A binding site made entirely of loops poses an awkward chemical problem: exposed backbone groups and charged side chains are already comfortable in water, and the nonpolar surface is scattered among them. The site here was such a patch, on a bacterial Zn-dependent hydrolase, and the binder was a 74-residue minibinder.

Target sequence: MEIEYHGANCFVINTKKARLVFDDNLSEVGLKTVTKNDDIVFFGAKHKQPSVETLIVIDQPGEYEISNVSVNGIAARSATDEADKTSATMYKLIIDDIRVAVVGHIYPELNDSQLEALGTVDVLLIPVGGNGYTLDPVGAQKIVKKIAPKLVIPSHYADSAVKYEVPQQTLEEALKGLALEPRDRVAKLKLKASELLNEDTQLIVLERQ

Starting binder: QRYRFPAVDLDEPTQEKLAELLESLLGMGKSEFSPDEREEIYEEVQEIVKDEGLTPQEVAAVYLELMRELKRRR

The predicted pose of the binder on its target:
């Protein structure tokens, strides 16, 4: 599989059979949307309807099986929810035997049920921009430590091309707060399950495409 | 008269400083700010409210209220 980052919290995962698009809210931040016809589209929070004819939109908790991708949508407290609310959805995916977690703009603590539902995670996609809008670097570090993924990919940090509603913390601040050095900084990340042999969590910076 | 920020409960000196910031920004005569300018405004809001014991979400709410009021008045 191949992972691309498009700014804000938007990721694209390409497989042999599918194109998976996560959190394409790019038009709200002054960027061009990347969703295409027949994409499998995911949203972790409230969203506008895609302007193209998608294969499916997955935007709530539940179990889904589409194009050889297993999906578990897990209810979560959002970064802005009151304690007893769960307006966000995290996604656990199995793609080409790789376990991917997309947590989105969540509150910086996970309960035991959520951790059990996430299980073993190979790749974690996690926002780090903070400032009351999303996980800040400290909160993101707590989530990373609890999940213990093999790879972590930060998102939603400051970018001059992205017109965030609330200013976001920089990638430099995020790396410091996560206490991780980038293993690689790449435009696209190509992965096979057989290549994921590391014991310690490693950080990958995906350049915005 | 001075604008009051209703999004959170702030003491009078803090309300006055935020109102002064709003008036200063209105005096610049623009309703659009660059990413760098928005970051500077956000940092100034953080400094003004630093002793109010606000959550990050509450600070963001004050900032967003300020930016919405600027846009509304131009």
């Amino acid at each position: 599989m191949e992972i691309e980052y498009h700014g804000a919290n938007c990721f694209v995962i390409n497989t042999k059979k599918a194109r998976l698009v996560f959190d394409d809210n790019l038009s709200e931040v002054g960027l061009k949307t990347v969703t295409k016809n027949d994409d499998i589209v995911f949203f972790g929070a409230k969203h506008k309807q895609p302007s193209v004819e998608t294969l499916i939109v997955i935007d709530q908790p539940g179990e889904y099986e589409i194009s050889n991708v297993s999906v578990n949508g897990i209810a979560a407290r959002s970064a802005t929810d009151e304690a007893d609310k769960t307006s966000a959805t995290m996604y656990k995916l199995i793609i080409d035997d790789i376990r991917v977690a997309v947590v989105g703009h969540i509150y910086p603590e996970l309960n035991d049920s959520q951790l059990e539902a996430l299980g073993t995670v190979d790749v974690l996609l996690i926002p780090v921009g903070g400032n009351g809008y999303t996980l800040d670097p400290v909160g993101a570090q707590k989530i990373v430590k609890k999940i213990a993924p093999k790879l972590v990919i930060p998102s939603h940090y400051a970018d001059s091309a992205v017109k965030y509603e609330v200013p976001q913390q920089t990638l430099e601040e995020a790396l410091k707060g996560l206490a991780l050095e980038p293993r690689d900084r790449v435009a696209k990340l190509k992965l096979k399950a057989s290549e994921l042999l590391n014991e310690d969590t490693q950080l990958i910076v995906l350049e915005r495409q | 008269q001075r604008y009051r920020f209703p999004a959170v409960d702030l003491d009078e000196p803090t309300q006055e400083k935020l109102a002064e910031l709003l008036e200063s920004l209105l005096g610049m005569g623009k309703s659009e700010f660059s990413p760098d300018e928005r970051e500077e405004i956000y940092e100034e809001v953080q400094e003004i409210v630093k002793d109010e014991g606000l959550t990050p979400q509450e600070v963001a709410a004050v900032y967003l209220e300020l930016m919405r009021e600027l846009k509304r008045r131009r």

All structures and outcomes below were computed, and no affinity was measured.

At the start, Y42 on the binder's second helix lay against target N131, V166 and P167. From the binder's third helix, Q57 hydrogen-bonded to the backbone of target A79 and rested on T80 and G132, while A60 met V166, Y63 met P167, and L64 met E165 and V166. Each step was compared with the baseline, meaning the best design up to that point. Swaps always refer to the binder.

The first step was F to L at position 33, and predicted binding strength seemed level with the baseline. Neither side chain made steady contact with the target from this loop position, so there was probably little to gain or lose. F33 stayed.

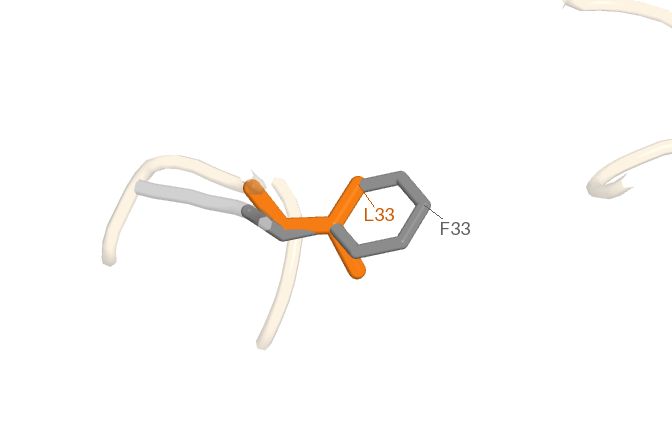
F to L at position 33, with no target residue near enough to draw; close-ups show old side chains in gray, new ones in orange and target residues in blue. In every panel, a dashed line is a polar contact in that particular model; the text goes by what most predictions agree on, which may be fewer bonds.

Next came P to G at position 35, R to Y at 38, Q to S at 57 and L to M at 64. Put into the baseline, they severely impaired predicted binding, and no reliable pose emerged. Serine may be too short to reach target A79 as Q57 had, but the blame could not be pinned on one swap. The set was dropped.

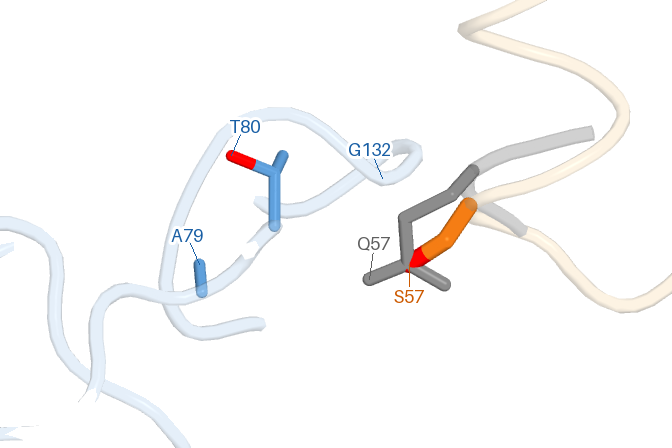
Q to S at position 57, with target A79, T80 and G132.

Taken together, P to N at position 35, R to Y at 38, P to H at 56 and L to G at 64 appeared to disfavor modelled binding strongly. The variant could not be placed with confidence and was discarded. The first three positions had only grazed the target. Glycine removed the side chain that met target E165 and V166 and tends to loosen helices, making it a plausible but unproven culprit.

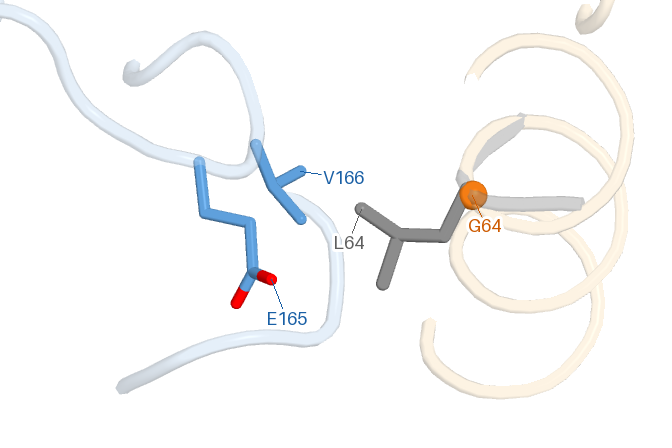
L to G at position 64, overlaid on the earlier pose, with target E165 and V166.

With Y to F at position 42, P to G at 56, Q to N at 57 and Y to N at 63, predicted binding strength fell far below the baseline. No convincing pose remained, and nothing was kept. The set shortened Q57 and took away the ring that lay on target P167, though the individual effects could not be separated.

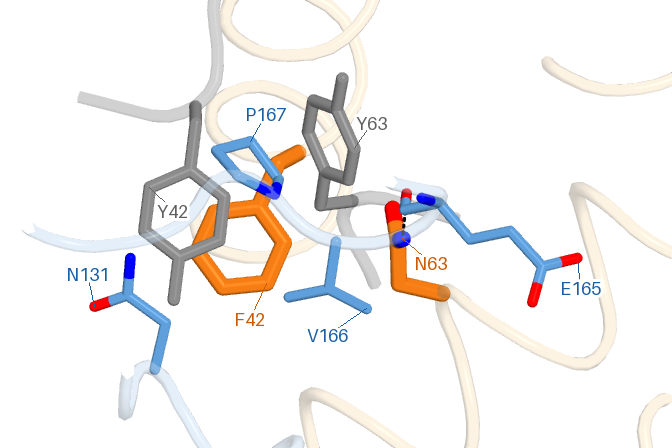
Y to F at position 42 and Y to N at 63, with target N131, E165, V166 and P167.

Introduced alone, P to N at position 35 boosted predicted binding. On the second helix, proline had only brushed target S160, whereas asparagine hydrogen-bonded to the backbone of S160 and V162. A small amide suits exposed loop backbone, and the closer engagement may explain the gain. N35 entered the baseline, despite having been part of a losing set earlier.

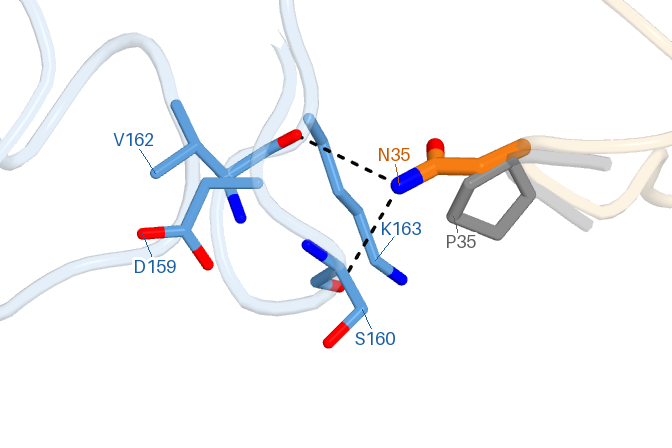
P to N at position 35, with target D159, S160, V162 and K163.

On its own, L to F at position 64 appeared to disfavor computed binding heavily. Leucine had fitted against target E165 and V166, but phenylalanine gave no trustworthy pose. A broad, rigid ring was presumably too much for that space, so L64 remained.

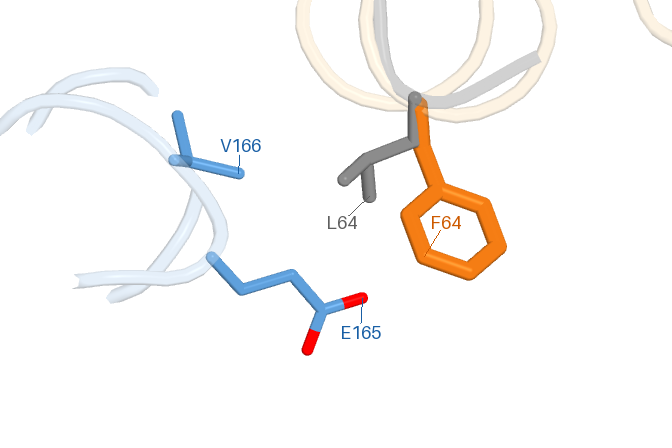
L to F at position 64, with target E165 and V166.

For Y to F at position 42, predicted binding strength came out above the baseline. Tyrosine had by now been modelled with a hydrogen bond to the backbone of target N131. Phenylalanine gave that up but kept the packing on N131, V166 and P167, and binder R38 settled against target K163. Perhaps the hydroxyl's bond did not repay the cost of taking it out of water. F42 was carried forward.

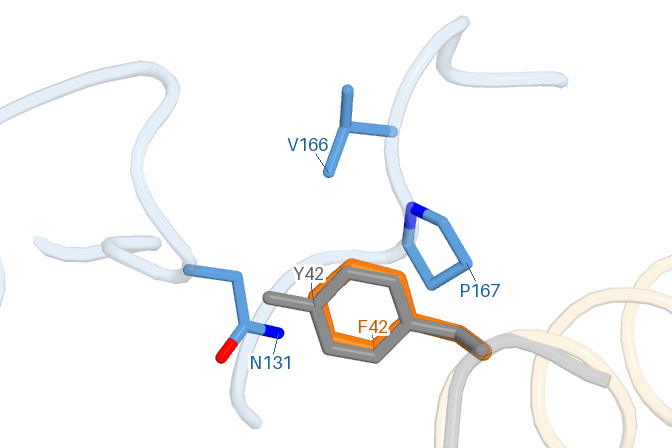
Y to F at position 42, with target N131, V166 and P167.

Swapping E to D at position 39 did not appreciably alter predicted binding. Both acids merely skimmed target P167 from the second helix, so shortening the side chain changed little. E39 was retained.

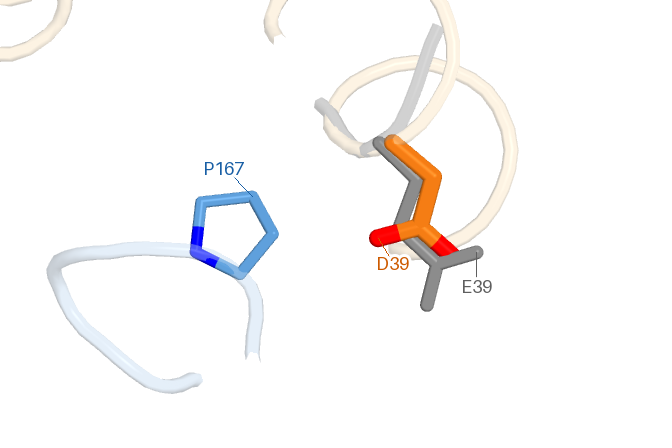
E to D at position 39, with target P167.

As a group, F to Y at position 42, Q to R at 46, Q to F at 57 and Y to M at 63 appeared very unfavorable for modelled binding. They left no dependable pose and were rejected. Restoring tyrosine undid an earlier gain, phenylalanine could not donate a hydrogen bond to target A79, and methionine replaced a ring on P167. Any of these might have contributed.

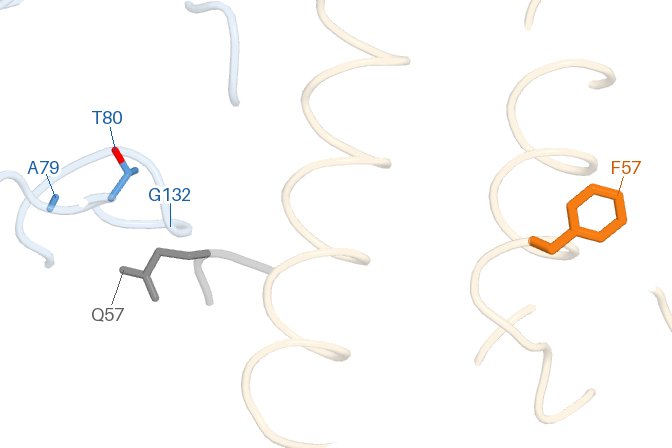
Q to F at position 57, overlaid on the earlier pose, with target A79, T80 and G132.

With A to L at position 60, predicted binding strength was much lower than the baseline's. Alanine had sat against target G132 and V166, and leucine kept these while also reaching Y133. Elsewhere, however, binder R38 lost target K163, F42 lost V166, and Q57 lost T80. The larger side chain seemed to act as a wedge, gaining contact locally at the expense of the wider fit. A60 stayed.

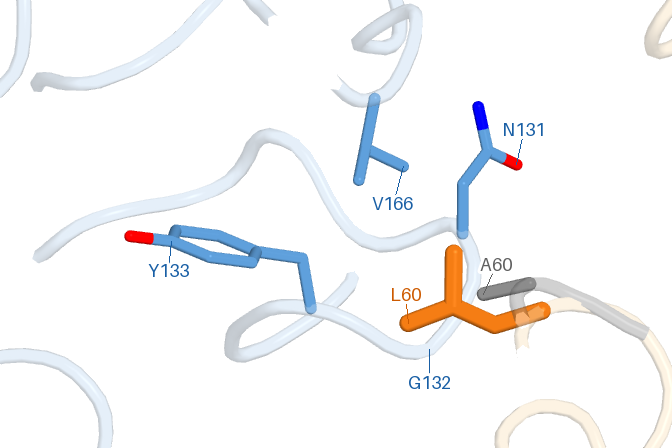
A to L at position 60, with target N131, G132, Y133 and V166.

Placed in the baseline, N to I at position 35 left predicted binding about the same. Isoleucine traded the backbone hydrogen bonds for packing on target A161, V162 and K163, while binder Q57 slipped off T80. Those hydrogen bonds were apparently replaceable, and what mattered may have been engaging this loop more closely than proline did. N35 was kept.

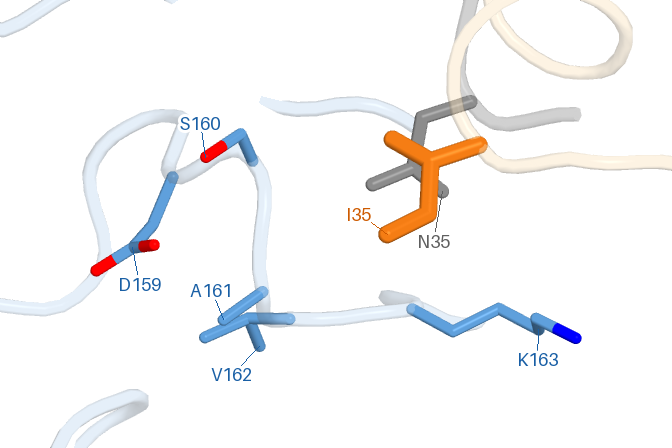
N to I at position 35, with target D159, S160, A161, V162 and K163.

By itself, F to I at position 42 appeared to disfavor computed binding. The ring had spanned target N131, V166 and P167, while isoleucine reached only P167. A new hydrogen bond from binder R38 to the backbone of target E165 did not make up the difference. The position seemed to need a ring's reach as well as nonpolar character, and F42 remained.

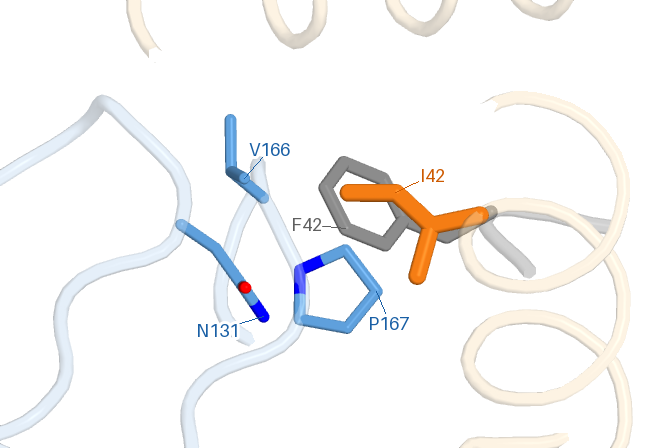
F to I at position 42, with target N131, V166 and P167.

For Q to L at position 57, predicted binding strength dropped far below the baseline, with no credible pose. Leucine is similar in size but lacks the amide that bonded to the backbone of target A79 beside T80 and G132. This isolated swap suggested that Q57 was a polar anchor, in keeping with the losing sets that had replaced it. Glutamine stayed.

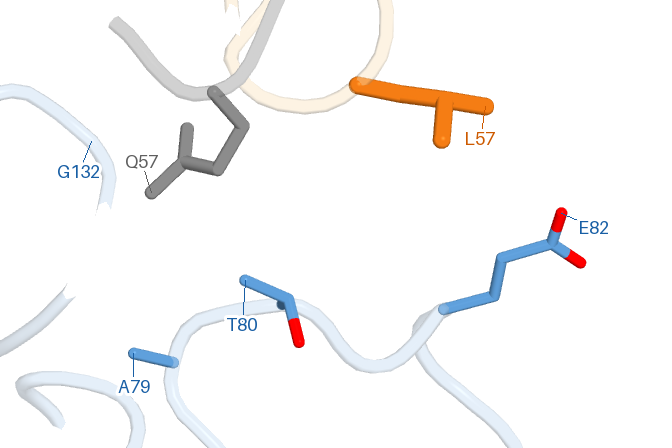
Q to L at position 57, overlaid on the earlier pose, with target A79, T80, E82 and G132.

Swapping R to L at position 38 made no real difference to predicted binding. Arginine had leaned on target K163 and hydrogen-bonded to the backbone of Y164. Leucine only grazed K163 and P167, while binder Y63 picked up target V166. Either arginine's contacts were worth little or the new packing offset their loss. R38 was left in place.

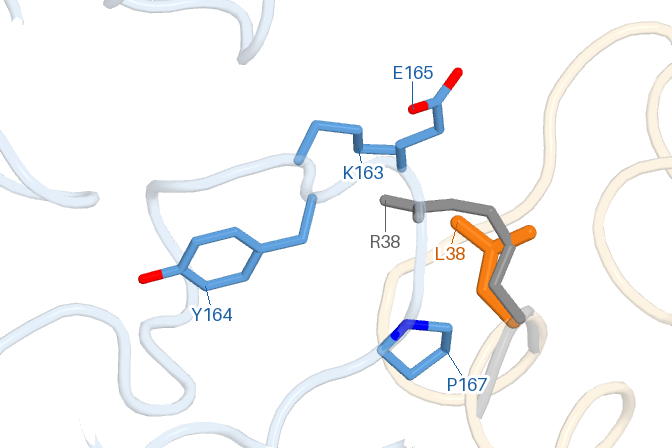
R to L at position 38, with target K163, Y164, E165 and P167.

Combined, E to Q at position 39, F to D at 42, Y to E at 63 and L to I at 64 appeared to disfavor modelled binding sharply. No confident placement was found, and the set was dropped. Acids had replaced the rings covering target V166 and P167, which would probably be costly on a nonpolar patch beside the negative E165. No swap was isolated, though.

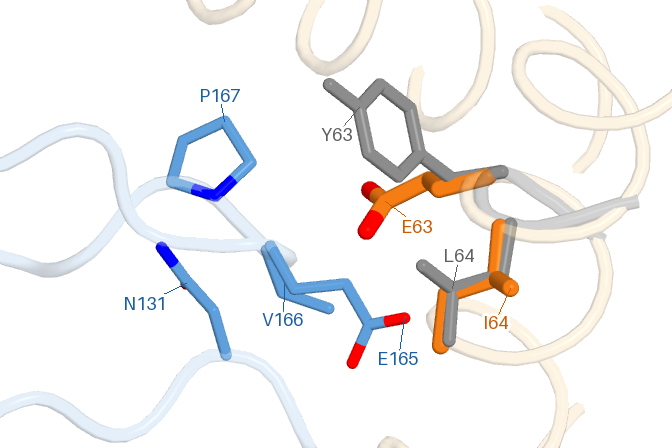
L to I at position 64 and Y to E at 63, overlaid on the earlier pose, with target N131, E165, V166 and P167.

With V to A at position 8, P to E at 13, G to N at 29 and L to I at 64, predicted binding strength rose above the baseline. Positions 8 and 29, in loops, and 13, in the first helix, had no steady target contact before or after. Isoleucine met target E165 and V166 as leucine had, and binder Y63 gained packing on V166. A subtle repacking could explain the result, but so could effects of the distant swaps on the fold. All four were carried forward.

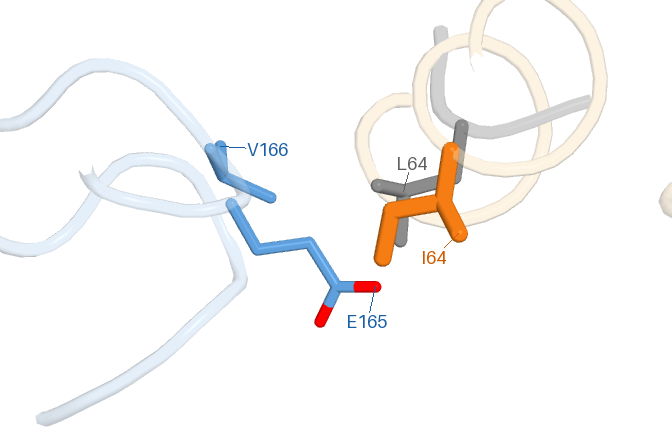
L to I at position 64, with target E165 and V166.

Put into that baseline, E to L at position 39, F to Y at 42, I to V at 64 and R to P at 68 greatly impaired predicted binding, leaving no reliable pose. Binder R68 had formed a salt bridge with target E165, and proline both removed the charge and risked breaking the third helix. The restored hydroxyl and the smaller valine may also have hurt. None was kept.

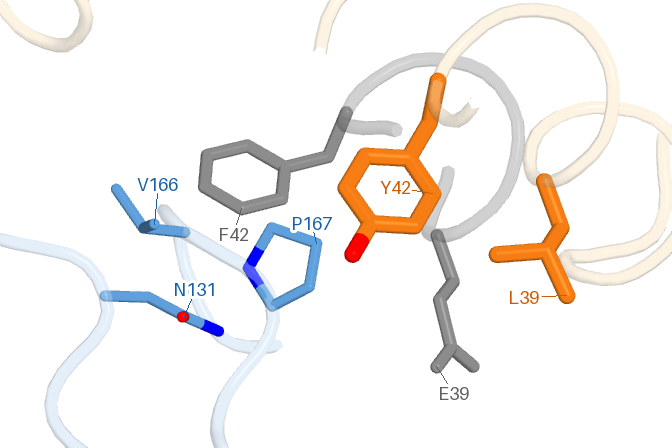
F to Y at position 42 and E to L at 39, overlaid on the earlier pose, with target N131, V166 and P167.

Taken alone, D to S at position 11 appeared neutral for computed binding. Neither residue at this loop position made lasting contact with the target, and D11 stayed.

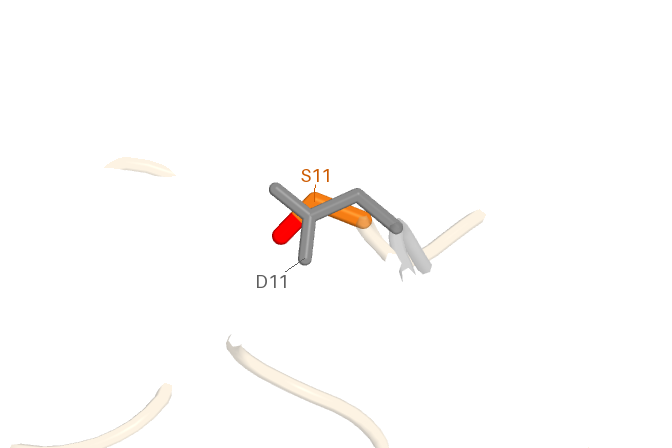
D to S at position 11, with no target residue near enough to draw.

The best design overall therefore carried A8, E13, N29, N35, F42 and I64. Its predicted binding was far better than the starting binder's, and its interface was modelled with confidence.

Final binder: QRYRFPAADLDEETQEKLAELLESLLGMNKSEFSNDEREEIFEEVQEIVKDEGLTPQEVAAVYIELMRELKRRR

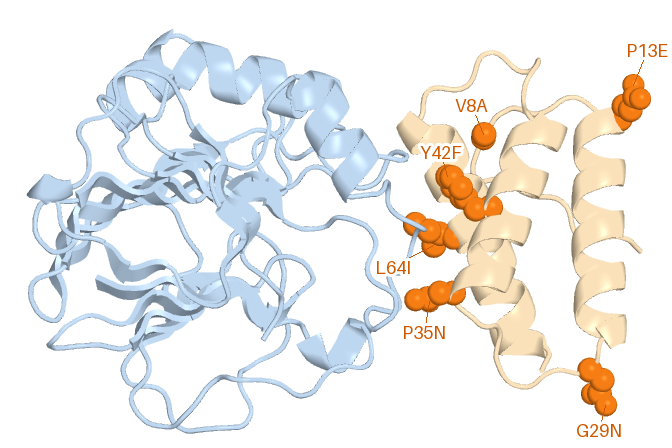
The final complex, with the target in pale blue, the binder in pale orange and side chains that differ from the start as orange spheres.

For this target, the predictions favored a snug nonpolar cover over V166 and P167, flanked by polar anchors. On the binder, that meant phenylalanine at 42, a small alanine at 60 and leucine or isoleucine at 64, with Y63 alongside, although Y63 was never changed alone. Glutamine at 57 supplied the hydrogen bond to target A79, and either asparagine or isoleucine at 35 could engage the loop around target V162. Binder E32 and R68 formed salt bridges with target K163 and E165 respectively, but neither was tested in isolation. Binder positions 11, 33, 38 and 39 tolerated the single swaps tried.

The predictions argued most clearly against extra bulk at 60 or 64, a nonpolar replacement for Q57, and losing the ring or adding a hydroxyl at 42. On the weaker evidence of combined swaps, they also discouraged acids over the nonpolar patch and glycine or proline in the contacting part of the third helix.